# Side-chain mutations in a nanobody directed at a HicA family toxin

The target was a bacterial addiction module toxin of the HicA family, with the sequence: MKKDLPVLKPREVLKALLRAGFYIHHQTGSHIQLRHSSKTKLRVTIPRHDRFDLPRPVLKSILRQAELTVEEFLKLL

The starting design was a nanobody (VHH) of 115 residues: QLQLVESGGGLVQAGGSMRLSCAASRNTADDAIGWHRQAPGKQRELVAKIDETKTAYADSVKGRFTISRDNTKNTVYLQMNSLKVEDTAVYYCAAEIIAEFRFYWGQGTQVTVSS

All structures were computed, and the effects on binding were predicted from those models rather than measured. Numbering runs sequentially along each chain, not by an antibody scheme.

The starting nanobody held the target with both its CDR3 loop and its framework. In CDR3, Ile98 lay against the target's helical Arg11, Lys15 and Leu18, while Phe101 sat among target Pro10, Arg11, Leu14, Ile32, Arg48 and Asp50. Glu96 and Phe103 of the same loop met a target strand at Ile24. Framework residues His36 and Leu46 rested on target Tyr23, and Lys49 of CDR2 hydrogen-bonded to the backbone of target Phe22. Each design was made from, and compared with, the best one so far, called the reference.

1. The CDR3 mutations F101V and F103L together gave a far higher predicted affinity. Val101 kept most of the ring's neighbours, lost target Leu14, and formed a backbone hydrogen bond to target Arg48. Leu103 preserved the contacts with target Ile24 and Gln27. Smaller side chains may have let the loop settle better, although this design could not divide the credit between them. It became the reference.

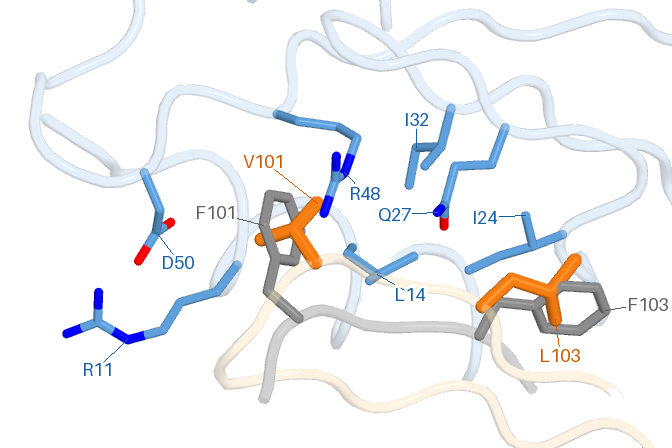
F101V and F103L, with old side chains in gray, new ones in orange, and target residues including Ile24, Gln27 and Arg48 in blue. Each close-up shows one of several predicted models, with close polar atoms joined by dashes; the text counts only contacts that most of the models share.

2. With I98F in CDR3, the design ranked far lower. Isoleucine had fitted against target Arg11, Lys15 and Leu18, whereas the mutant could not be placed reliably on the target. The ring may have been too bulky for this helical surface, but there were no dependable contacts to confirm it.

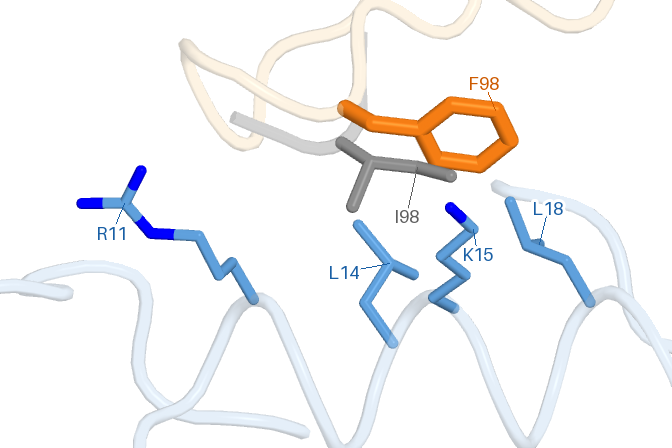
I98F with target Arg11, Leu14, Lys15 and Leu18.

3. E96A, also in CDR3, ranked higher and was carried forward. Alanine still touched target Ile24, but gave up the glutamate's hydrogen bond to that residue's backbone and its contact with target Tyr23. Elsewhere, binder Ala32 met target Leu18, binder Lys49 met target Gly21, and binder Glu52 formed a salt bridge with target Arg19. Holding a charge against this nonpolar patch had probably cost more than the hydrogen bond returned.

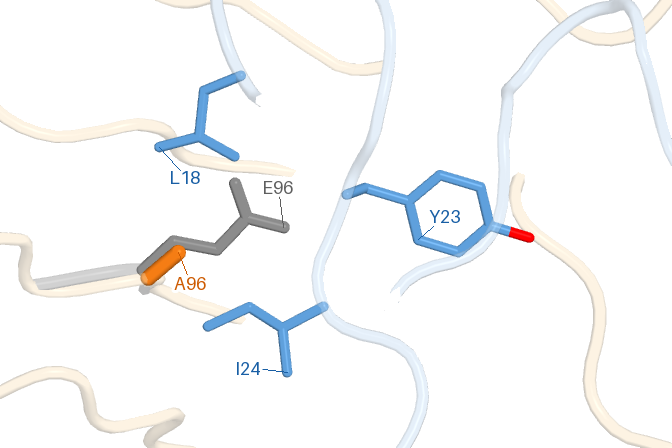
E96A beside target Leu18, Tyr23 and Ile24.

4. Predicted affinity rose with the CDR2 mutation D51I, which joined the reference. Aspartate had only grazed target Leu18, whereas isoleucine packed against it, as did binder Ala96. Binder Val101 also reached target Leu14. The likely benefit was a hydrophobic partner for the target's leucine in place of a carboxylate.

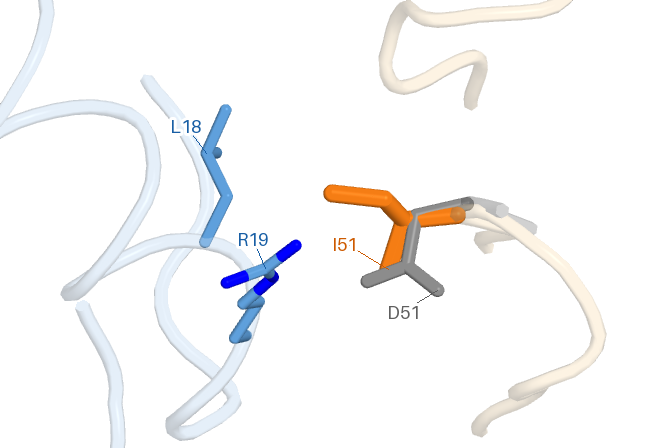
D51I beside target Leu18 and Arg19.

5. A design combining K54D in CDR2 with V101Y and R102S in CDR3 ranked lower. Each new side chain gained polar contacts: Asp54 formed a salt bridge with target Arg19, Tyr101 hydrogen-bonded to target Asp50 and the Arg11 backbone, and Ser102 bonded to target Arg48. However, binder Arg44 lost its bond to the target His25 backbone, and some packing on target Leu18 and Gln27 disappeared. The larger tyrosine may have shifted the fit, though no mutation was tested alone.

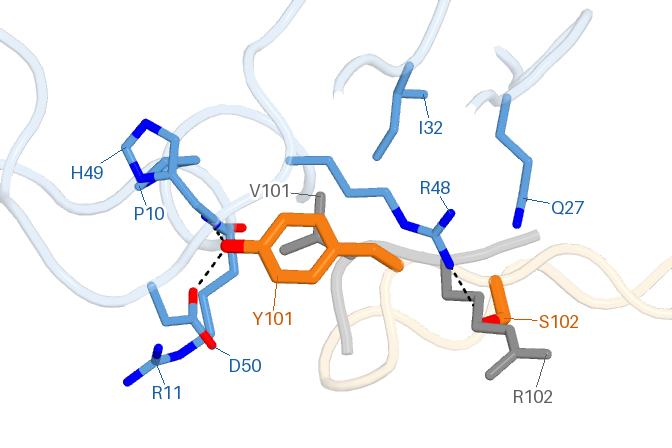
V101Y and R102S among target residues including Arg11, Arg48 and Asp50.

6. A99T in CDR3 left the ranking essentially unchanged, and the reference stood. Like alanine, threonine only brushed target Arg11 and Asp50, as expected for a peripheral position. Binder Val101 lost contact with target Leu14 at no evident cost.

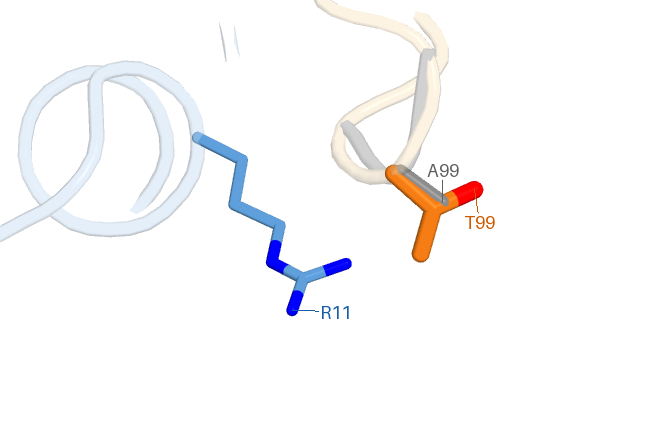
A99T near target Arg11.

7. Restoring the CDR3 phenylalanine with L103F lowered the predicted affinity. Both residues lay against target Ile24 and Gln27 and made the same backbone hydrogen bond to Gln27. The contact between binder Val101 and target Leu14 was lost, but that had been harmless in design 6. The contacts therefore did not explain the preference for leucine, which had probably contributed to the gain in design 1.

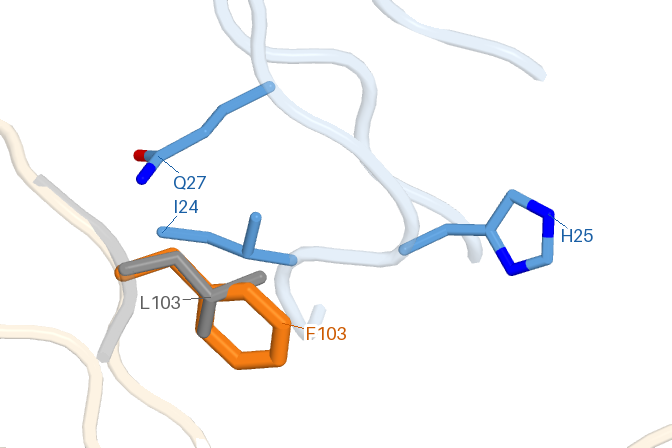
L103F against target Ile24, His25 and Gln27.

8. I51D and K54R in CDR2, together with I98V in CDR3, ranked lower. Arg54 gained a hydrogen bond to the backbone of target Arg19, but Asp51 scarcely reached target Leu18, and the shorter Val98 kept only target Arg11 and Lys15. Uncovering Leu18 was a plausible cause, consistent with design 4, although the valine's own share remained unknown.

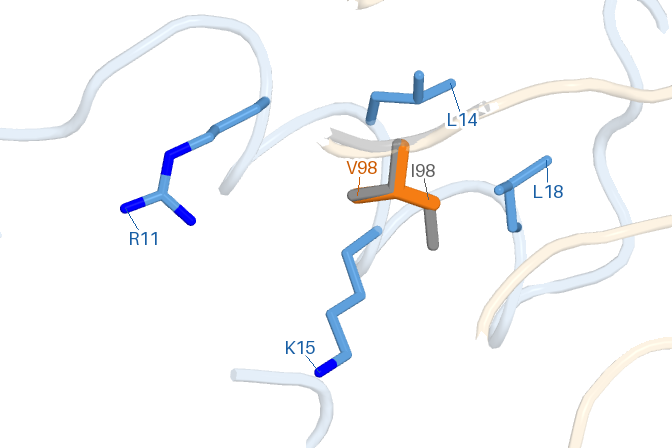
I98V with target Arg11, Leu14, Lys15 and Leu18.

9. The combination of A32G in CDR1, K54R in CDR2 and A99S in CDR3 ranked higher, and all three mutations entered the reference. Where lysine had hardly met target Arg19, Arg54 lay along it and hydrogen-bonded to its backbone, despite their like charges. Binder Ile51 also reached Arg19, and binder Lys49 gained packing on target Phe22 and a bond to the target Leu18 backbone. Binder Gly32 largely withdrew from Leu18, and Ser99 remained peripheral. A closer fit of CDR2 may have produced the gain, but no single mutation could be credited.

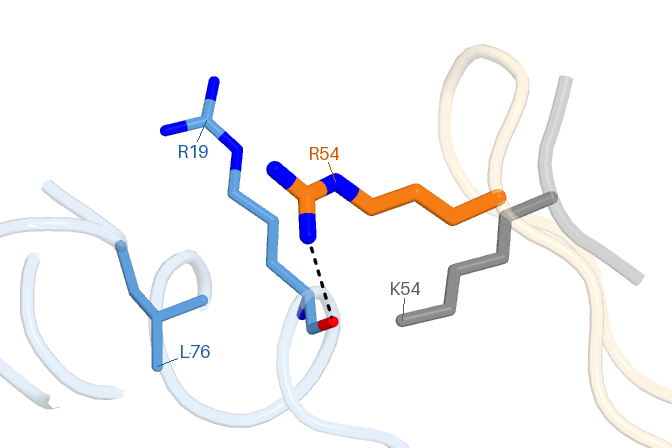
K54R with target Arg19 and Leu76.

10. Pairing A56T in CDR2 with L103T in CDR3 gave a far lower predicted affinity. Thr56 gained contact with target Gly21, and Thr103 retained both the packing on target Ile24 and the backbone bond to target Gln27. Binder Lys49 no longer packed against target Phe22. These modest changes did not account for so large a fall.

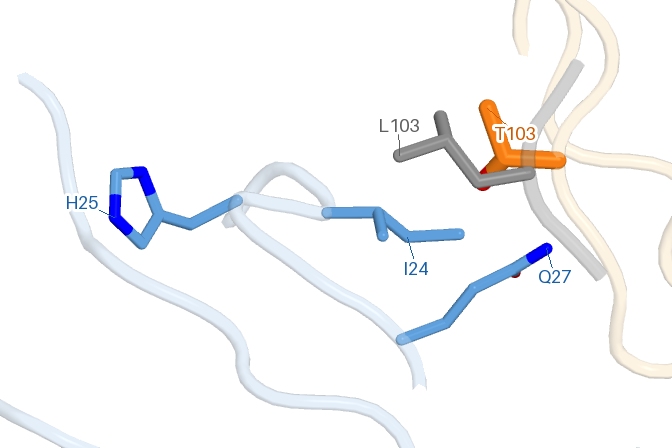
L103T against target Ile24, His25 and Gln27.

11. On its own, L103D ranked far lower. Aspartate made only glancing contact with target Ile24, and the backbone hydrogen bond to target Gln27 was gone. A short, charged side chain presumably could not replace leucine in holding CDR3 against this nonpolar part of the strand.

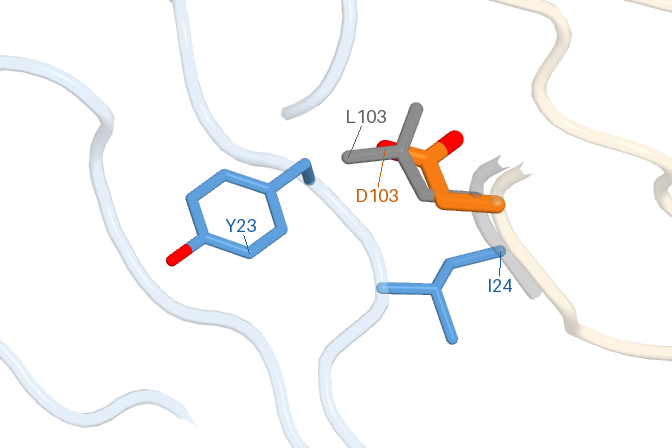
L103D near target Tyr23 and Ile24, with the old binder laid onto the new pose.

12. The CDR2 mutation I51Y ranked about level with the reference and was not retained. Tyrosine covered target Leu18 and Arg19 as isoleucine had. Binder Glu52 gained packing on Arg19, while binder Lys49 and Ala96 lost contacts with Leu18. The position apparently accepted either an aliphatic or an aromatic surface.

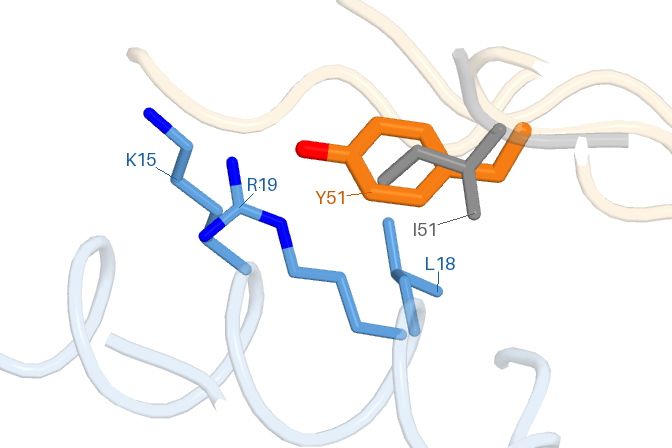
I51Y beside target Lys15, Leu18 and Arg19.

13. Predicted affinity was lower when E52D, R54Q and A56S were combined in CDR2. Asp52 kept the salt bridge with target Arg19, and Gln54 still lay against that residue but lacked the hydrogen bond to its backbone. Ser56 stayed at the margin, and binder Lys49 lost contact with target Gly21. A looser hold on the end of the helix was a possible cause, though the mutations were not separated.

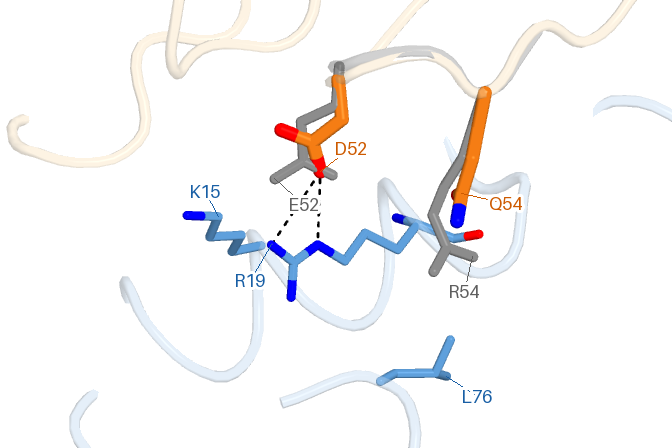
R54Q and E52D with target Lys15, Arg19 and Leu76.

14. The design carrying L103S in CDR3 ranked far lower. Like aspartate, serine hardly reached target Ile24 and lost the backbone bond to target Gln27. Because serine is neutral, the result suggested that losing leucine's nonpolar bulk was damaging even without an added charge.

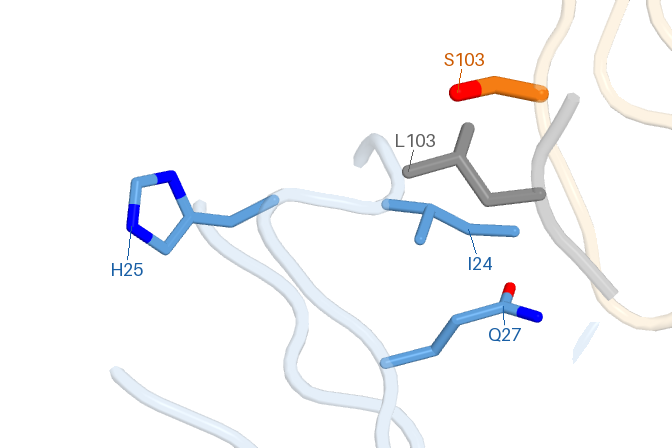
L103S near target Ile24, His25 and Gln27.

15. I98Y in CDR3 sharply lowered the predicted affinity. Tyrosine kept target Arg11 and Lys15 but exchanged Leu18 for Leu14, and binder Arg54 lost its bond to the target Arg19 backbone. Together with design 2, this suggested that an aromatic ring fitted the helix poorly here.

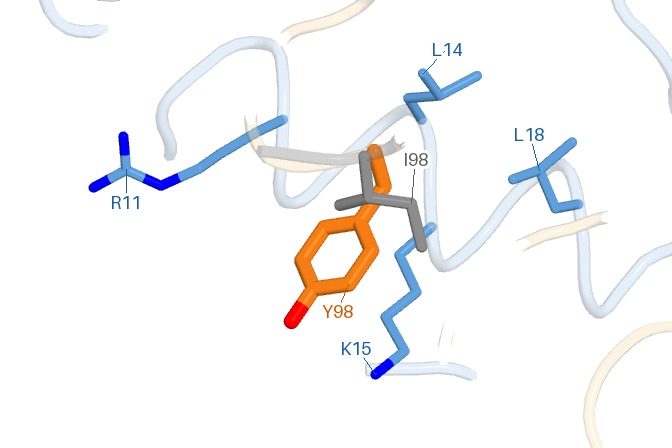
I98Y with target Arg11, Leu14, Lys15 and Leu18.

16. With I51L in CDR2 and I98Y and L103D in CDR3, the design ranked far lower. Its modelled placement was too uncertain for contacts to be read. The replaced residues had covered target Leu18 and Ile24, and both CDR3 mutations had been very costly alone, so little could be inferred about Leu51.

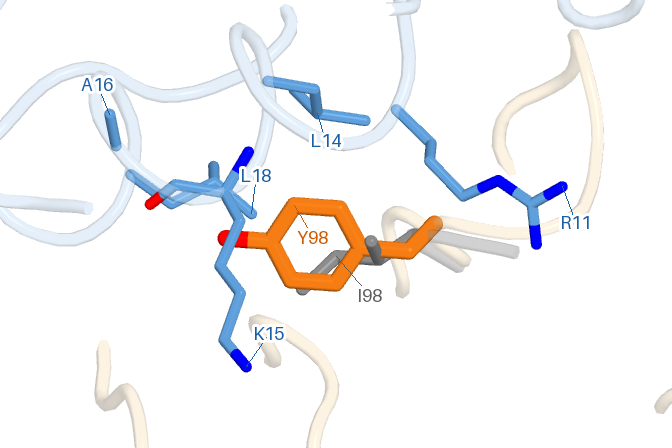
I98Y near target Arg11, Lys15 and Leu18, with the variant laid onto the earlier design's pose.

Design 9 was the best overall and ranked far higher than the start, with a confidently predicted interface. It carried A32G, D51I, K54R, E96A, A99S, F101V and F103L.

Its sequence was: QLQLVESGGGLVQAGGSMRLSCAASRNTADDGIGWHRQAPGKQRELVAKIIETRTAYADSVKGRFTISRDNTKNTVYLQMNSLKVEDTAVYYCAAAIISEVRLYWGQGTQVTVSS

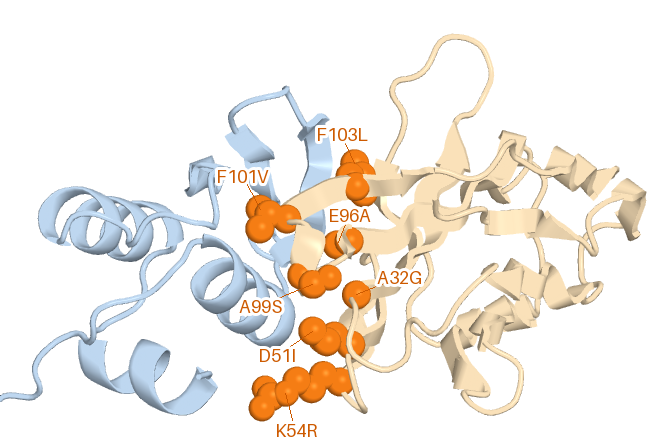
The whole final complex, with the target in pale blue, the binder in pale orange, and side chains that differ from the start as orange spheres.

Against this target, the predictions favored aliphatic side chains of suitable size over Leu18 and Ile24. The clearest requirements in the binder were isoleucine at 98, against the helix, and leucine at 103, against the strand, where its backbone bonded to target Gln27. Alanine was preferred to glutamate at 96, and position 51 was served about equally by isoleucine or tyrosine. Valine at 101 and arginine at 54 belonged to the best design, though neither was tested alone. Around this core, binder Glu52 paired with target Arg19, binder Lys49 bonded to the target backbone, and the framework covered target Tyr23. The predictions disfavored aromatic rings at 98 and 103, acids at 51, 96 and 103, and small polar residues at 103. Added hydrogen bonds and salt bridges did not ensure higher predicted affinity when nonpolar packing was lost.